An aspartate set in a strand, with a tyrosine and a phenylalanine for company, was the most distinctive residue of this binding site on rare lipoprotein A from Pseudomonadota. The binder was a helical minibinder of 92 residues. All structures and binding effects described here came from computation, not from experiment.

Target sequence, possibly a single domain of the protein: MGLPVSGLASTYSDFFINKMTASGDIYTHAGFTAALLPRERWREVPLGTKLKLTYQGRSVIVKVNDRGAGDGSMARVLDLSRAAYASLTGIPLSAITDKTAGIINLQSIVIVPPNSALGPVSK

Starting design: GPTREEIDAFIEAFAEKDGYDIGKIFQSFAQGQGYSDDEIDEASEYVEPVKDALFKTVEELFKRLDELVEFLKDPDLEEVVKEVKEFIRQNQ

Predicted structure:
Amino acid sequence: MGLPVSGLASTYSDFFINKMTASGDIYTHAGFTAALLPRERWREVPLGTKLKLTYQGRSVIVKVNDRGAGDGSMARVLDLSRAAYASLTGIPLSAITDKTAGIINLQSIVIVPPNSALGPVSK
Amino acid sequence: GPTREEIDAFIEAFAEKDGYDIGKIFQSFAQGQGYSDDEIDEASEYVEPVKDALFKTVEELFKRLDELVEFLKDPDLEEVVKEVKEFIRQNQ
């Protein structure tokens, strides 16, 4: 089971602020990070892998630093840090709340070289 | 015991039938309890049926929650599950 090429993504809630991710990082909304789902994918896409994500003409590079505890019937493939979600949607980070954050359908998910800079992809 | 923040996060995830969020909250809870990655991987096999049961009967969901509690034998998790069940009963 390889990396999906597209799929649904949500974002981290305020609950996760200052909590440790699976890689040992401390989660902040300001980082450019993601959880890759289902949990079984972590064996095929190791923690630390960088991904370029594309949504509605915007792209962001994130580091995979987290995983879930399993994925029974879920269609979601990524859970994005708040900053990554903000970058893809164009909504200012400060304007996003747990109640207003939605699910987005990523148009592209691509592994990029390990030396790629995290964050929004500018042209 | 578990924090009110942890209990409320689980309740919200169950209310929304968001198995994905349940999984991430469980991961965070278990790390906070000091479980190793291997222990969390083993527990994930018991979390998966809970996520599936979100879309089945309340009886099936409670059965799968009880199986997770029995596997981990964690009093804090047991208290969380008690609160989740109470919420679900009140919202039938």
């Amino acid at each position: 089971m390889g990396l999906p090429v597209s799929g649904l993504a949500s974002t981290y809630s305020d609950f996760f602020i200052n909590k440790m991710t699976a890689s040992g990082d401390i989660y902040t909304h300001a980082g450019f990070t993601a959880a890759l789902l289902p949990r079984e994918r972590w064996r095929e896409v190791p923690l630390g892998t960088k991904l370029k994500l594309t949504y509605q003409g915007r792209s962001v590079i994130v580091k995979v630093n987290d995983r879930g505890a399993g994925d029974g019937s879920m269609a979601r493939v990524l859970d994005l840090s708040r900053a990554a979600y903000a970058s893809l949607t164009g909504i200012p980070l400060s304007a996003i709340t747990d109640k207003t954050a939605g699910i987005i359908n990523l148009q592209s998910i691509v592994i990029v070289p390990p030396n790629s800079a995290l964050g929004p992809v500018s042209k | 015991g578990p924090t009110r923040e942890e209990i409320d996060a689980f309740i919200e995830a169950f209310a929304e039938k968001d198995g994905y969020d349940i999984g991430k909250i469980f991961q965070s809870f278990a790390q906070g309890q000091g479980y190793s990655d291997d222990e969390i991987d083993e527990a994930s096999e018991y979390v998966e049926p809970v996520k599936d049961a979100l879309f089945k009967t309340v009886e099936e969901l409670f059965k799968r929650l009880d199986e997770l509690v029995e596997f981990l034998k964690d009093p804090d998790l047991e208290e969380v599950v008690k609160e989740v069940k109470e919420f679900i009963r009140q919202n039938q």

In the starting model, the binder's first helix lay against target Phe15 and Lys19. Its second helix crossed that aspartate, Asp79, along with target Tyr12 and Phe16, and its third reached target Arg39 and the loop from Arg67 to Gly72. Each mutant was made from the current lead, initially the starting design, and compared with it.

## K24E

Binder Lys24, in helix 2, rested against target Tyr12 and Phe16 and formed a salt bridge with Asp79. The K24E variant, modelled in complex with the target, was seemingly a far weaker binder. It could not be placed reliably, probably because the substitution set one negative charge against another where an ion pair had been.

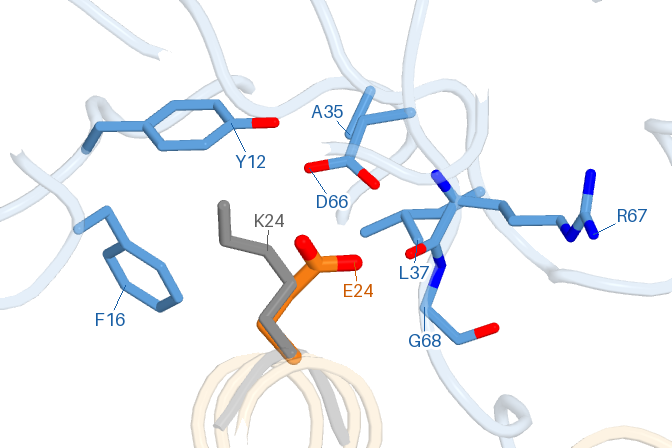
K24E laid onto the lead's pose, with the old side chain in gray, the new one in orange and target residues, including Tyr12, Phe16 and Asp66, in blue. Each close-up shows one of several predicted models, with close polar atoms joined by dashes; the text follows the consensus of the predictions, so the two can differ.

## F26H

Histidine replaced binder Phe26, a helix 2 residue with no consistent target contact. The predicted effect was strongly unfavorable for binding, and the model settled on no convincing complex. Interface contacts did not explain this, though the phenylalanine may have supported the binder's own fold in a way that a smaller, more polar ring could not.

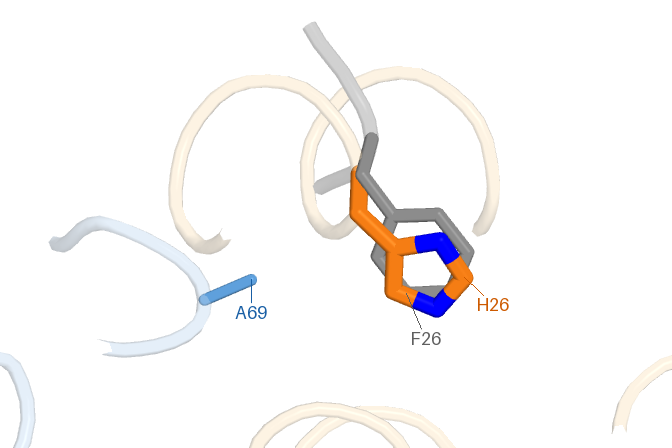
F26H superimposed on the lead's pose, with target Ala69.

## F26E

The same Phe26, which made no steady contact across the interface, was next changed to glutamate. Once F26E was made, the predicted interaction was severely undermined, and the binder's position was again uncertain. Both results at this position fitted a need for a hydrophobic side chain within the binder itself.

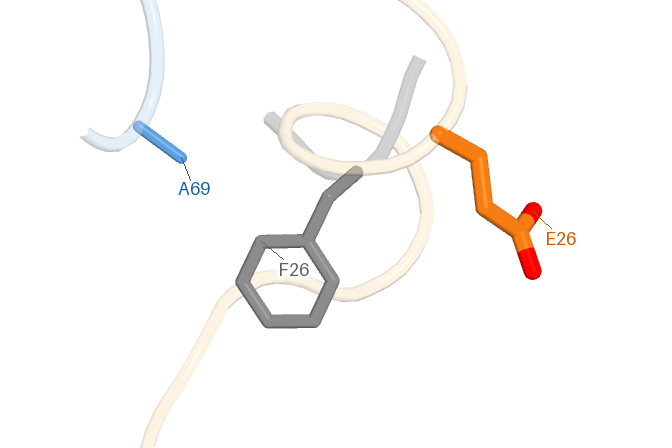
F26E laid onto the lead's pose, with target Ala69.

## K24T

Threonine, short and uncharged, took the place of binder Lys24, which had reached target Tyr12, Phe16 and Asp79. In the model, this mutant appeared to bind much more weakly, and no dependable pose emerged. Since a neutral residue fared badly too, repulsion was unlikely to be the whole story for glutamate. The position seemed to need reach and a positive charge.

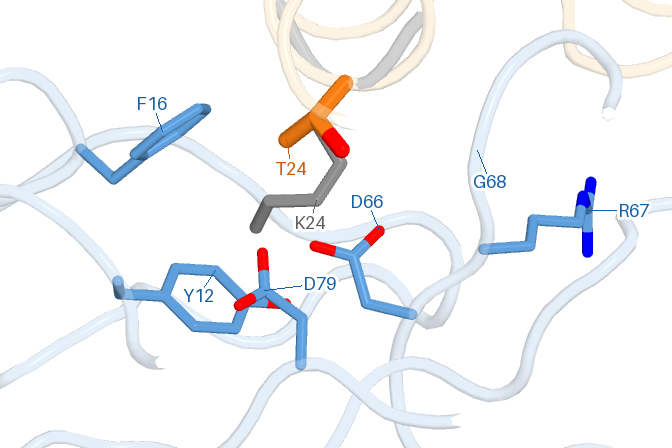
K24T overlaid on the lead's pose, among target Tyr12, Phe16, Asp66 and Asp79.

## G23L

Binder Gly23 in helix 2, which only grazed target Gly68 and Ala69, became leucine. The computed effect on binding was unfavorable. The complex was too uncertain to assign new contacts, but there may have been little room for a side chain where the helix passed the target loop.

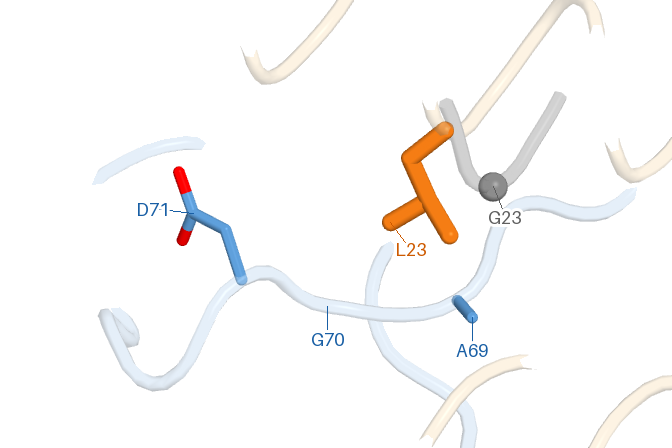
G23L beside target Ala69, Gly70 and Asp71.

## A9W

Binder Ala9, in helix 1, sat against the ring of target Phe15. Once it was changed to tryptophan, the modelled interaction was greatly weakened, and no trustworthy arrangement of the two chains was found. A methyl group presumably let the helix lie close to Phe15, whereas a bulky indole would have held it away.

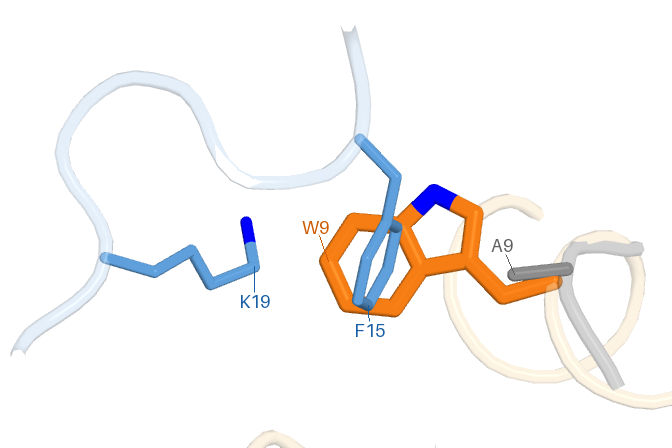
A9W laid onto the lead's pose, near target Phe15 and Lys19.

## F55R

Arginine was substituted for binder Phe55, a helix 3 residue without a stable contact on the target. Modelled with the target, the mutant was seemingly a weaker binder and had no well-defined pose. No lost interface contact accounted for this, although trading an aromatic ring for a charge may have disturbed packing among the binder's helices.

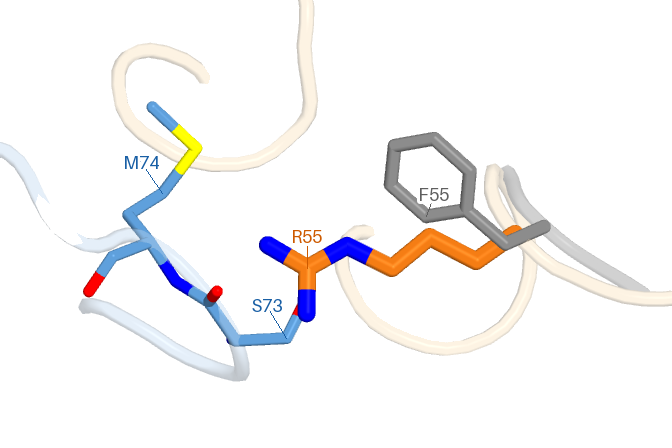
F55R superimposed on the lead's pose, with target Ser73 and Met74.

## F55S

Binder Phe55, with no regular partner on the target, was then changed to serine. The predicted effect was unfavorable for binding, and placement was again unreliable. A long charged residue and a small polar one had both fallen short, which suggested that the loss of the hydrophobic ring was what mattered. The starting design remained the current lead.

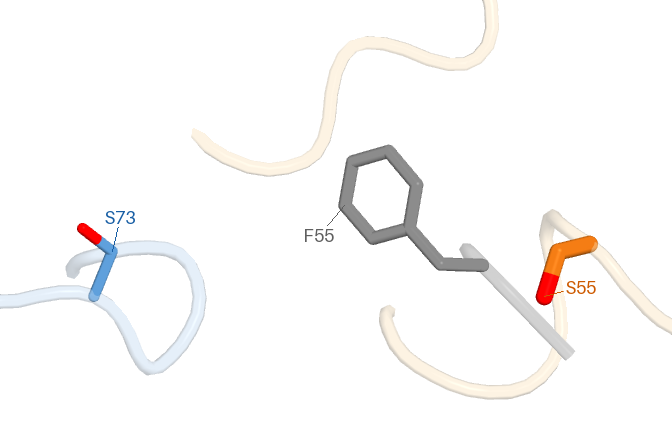
F55S with target Ser73.

## E6F+Q31R

This mutant carried two substitutions. Binder Glu6 in helix 1, which only brushed target Phe15, became phenylalanine. Binder Gln31 in helix 2, hydrogen bonded to the backbone of target Thr21, became arginine. Once both were made, the predicted interaction was greatly strengthened, and the mutant became the current lead.

The new Phe6 lay against target Phe15 and Lys19. Binder Arg31 ran along target Thr21 and Ala22 and formed a salt bridge with Asp66, though it also came near the positive charge of Arg67. The pose shifted as well. Binder Tyr20 gained contact with target Ala69 and a hydrogen bond to Asp79, while binder Gln27 lost its hydrogen bond to target Arg39. Binder Glu48 lost one to the backbone of target Gly72, but was no longer close to the like-charged Glu40.

Aromatic packing and the new ion pair were both plausible sources of the gain. Neither substitution was made alone, so their shares could not be separated.

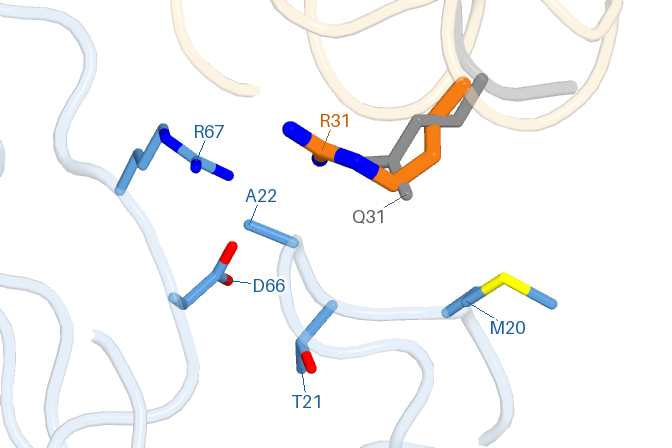
Q31R among target Met20, Thr21, Ala22, Asp66 and Arg67.

## R31S

In the new lead, serine replaced binder Arg31, which touched target Thr21 and Ala22 and paired with Asp66. The modelled variant looked like a far weaker binder and could not be positioned with confidence. Serine presumably lacked the length and charge to engage Asp66. This supported a role for arginine when Phe6 was present, without showing how much it added over the original glutamine.

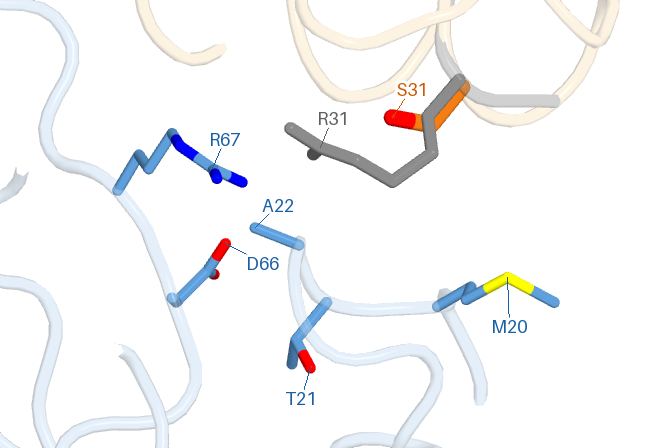
R31S overlaid on the lead's pose, near target Thr21, Ala22, Asp66 and Arg67.

## K24R

Arginine replaced binder Lys24, which in the current lead lay against target Tyr12 and Phe16, hydrogen bonded to Tyr12 and formed salt bridges with Asp66 and Asp79. The computed effect was favorable for binding, and K24R was carried forward.

Arg24 kept those interactions and also reached target Gly68 and Ala69. Elsewhere, binder Lys51 gained a hydrogen bond to the backbone of target Gly70, and binder Asp41 lost its salt bridge to target Arg43. Unlike glutamate and threonine, arginine preserved a long, positive side chain, and its broad guanidinium group probably filled the space better than the amine of lysine.

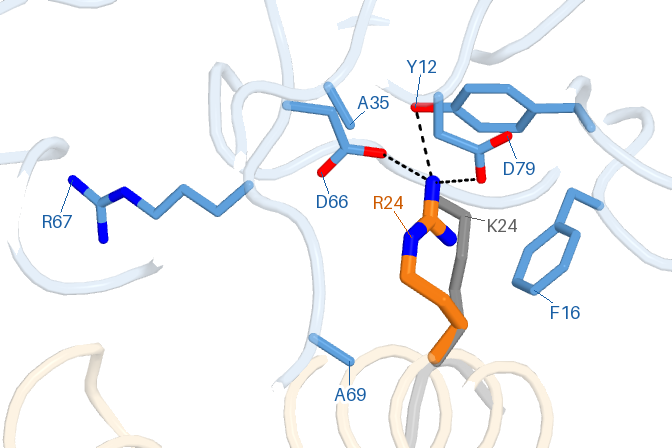
K24R surrounded by target Tyr12, Phe16, Asp66, Ala69 and Asp79.

## E48K

Binder Glu48, in helix 3, by now made only glancing contact with target Gly70. Once E48K reversed its charge, the predicted interaction was badly undermined. Lys48 found no steady partner, and nearby binder Lys51 exchanged its hydrogen bond to the backbone of target Gly70 for a salt bridge with Asp71. The slight contact lost at position 48 hardly explained so large an effect. The glutamate may have helped to position Lys51, about one helical turn away, which a second lysine would tend to repel.

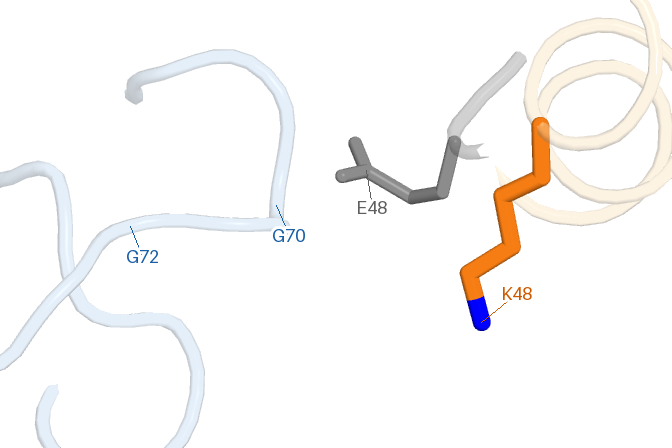
E48K near target Gly70 and Gly72.

## Y20R+S28D

Two helix 2 residues changed together. Binder Tyr20, which contacted target Leu37, Ala69, Arg76 and Asp79 and hydrogen bonded to the last, became arginine. Binder Ser28, against target Phe16, became aspartate. Modelled with the target, the double mutant was seemingly a much weaker binder, with no reliable pose. Arginine might have been repelled by target Arg76, and a carboxylate would have been a poor neighbor for the Phe16 ring. Either substitution, or both, could have been responsible.

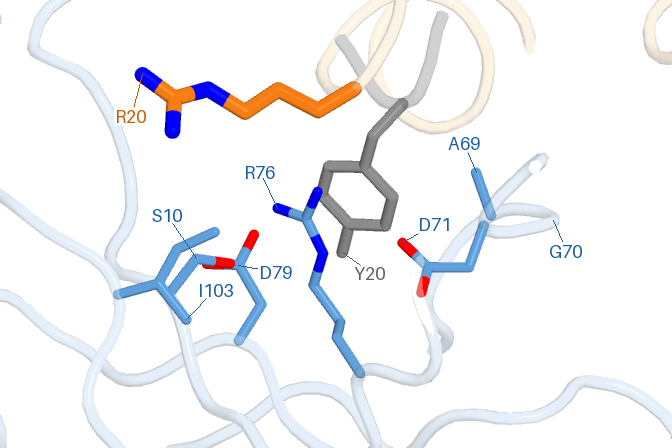
Y20R laid onto the lead's pose, with target Ala69, Asp71, Arg76 and Asp79.

## E48T

Threonine replaced binder Glu48, which skimmed target Gly70. The predicted effect on binding was unfavorable. Thr48 made no lasting target contact, and the rest of the interface offered no explanation. Removing the negative charge cost less than reversing it, which fitted an electrostatic role for the glutamate, though threonine's poorer fit in helices may also have counted.

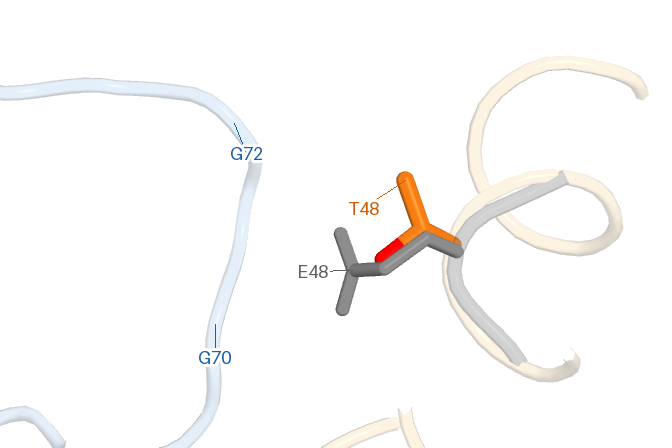
E48T near target Gly70 and Gly72.

## G23L in a different background

Leucine was again substituted for binder Gly23, which in the current lead lightly touched target Ala69. With this change, the modelled interaction was sharply weakened. Leu23 made only marginal contact with target Ala69 and Gly70. Meanwhile, binder Tyr20 lost its contact with target Ala69, and binder Arg24 came away from both Gly68 and Ala69. The leucine appeared to wedge the helix off the loop, consistent with the earlier G23L result.

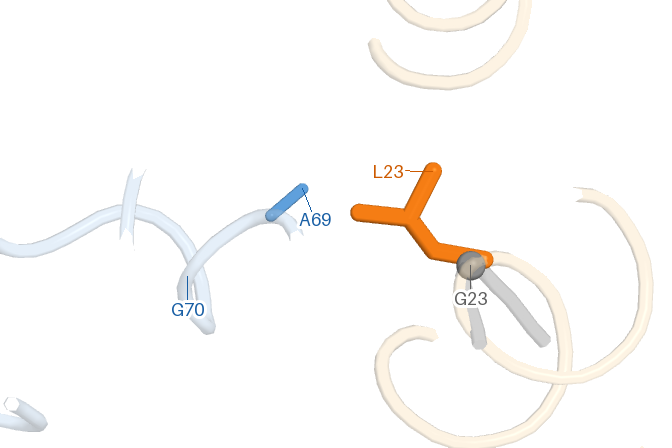
G23L beside target Ala69 and Gly70.

## D21M

Binder Asp21 in helix 2, which scarcely reached target Phe16, became methionine. The D21M variant, modelled in complex with the target, was seemingly a stronger binder and became the current lead. Met21 settled against Phe16. A flexible, nonpolar side chain probably suited that ring better than a short carboxylate, which is costly to remove from water.

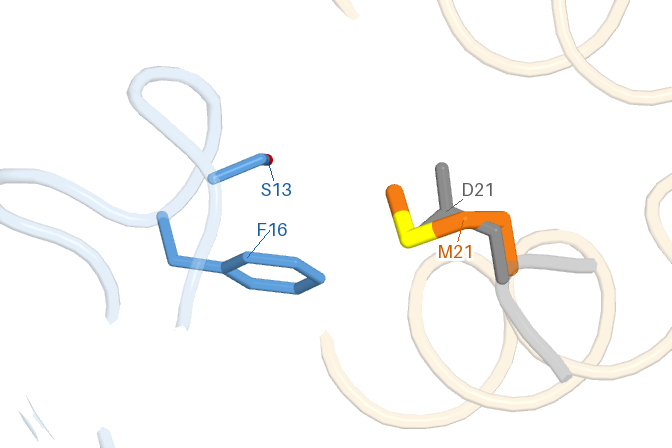
D21M with target Ser13 and Phe16.

## The resulting design

The best design overall carried E6F+D21M+K24R+Q31R. It was predicted to bind far better than the starting design, and its interface was modelled with confidence.

Final sequence: GPTREFIDAFIEAFAEKDGYMIGRIFQSFARGQGYSDDEIDEASEYVEPVKDALFKTVEELFKRLDELVEFLKDPDLEEVVKEVKEFIRQNQ

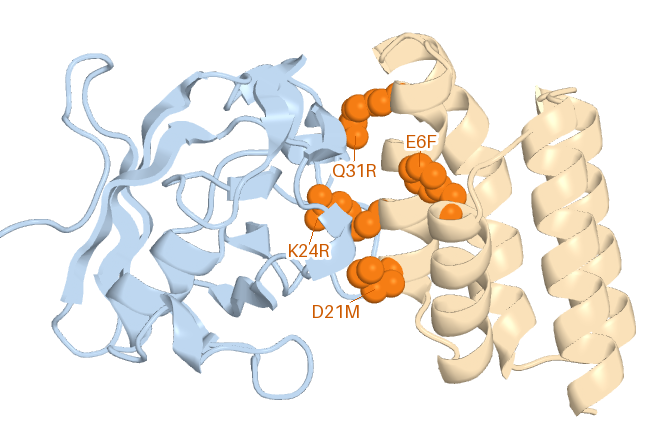
The whole final complex, with the target in pale blue, the binder in pale orange and the side chains that differ from the start as orange spheres.

## What the predictions favored

Binder helix 2 carried most of the interface. The predictions favored a long, positive side chain at position 24, arginine over lysine, to meet target Asp66 and Asp79 while lying against Tyr12 and Phe16. They also favored arginine at binder position 31 as another partner for Asp66. Binder Tyr20 added packing and a hydrogen bond to target Asp79, although it was never varied alone.

Around target Phe15 and Phe16, the preferred designs offered nonpolar side chains sized to the space: alanine at binder position 9, methionine at 21 and phenylalanine at 6, the last introduced only together with Q31R. Glycine at binder position 23 seemed to let the helix sit close to target Gly68 and Ala69.

The changes to avoid, by these predictions, were an acidic or short residue at binder position 24, serine at 31, added bulk at 9 or 23, and the pair Y20R+S28D. The predictions also favored keeping binder Phe26 and Phe55 over polar replacements and keeping Glu48 acidic, even though these residues had little or no direct contact with the target.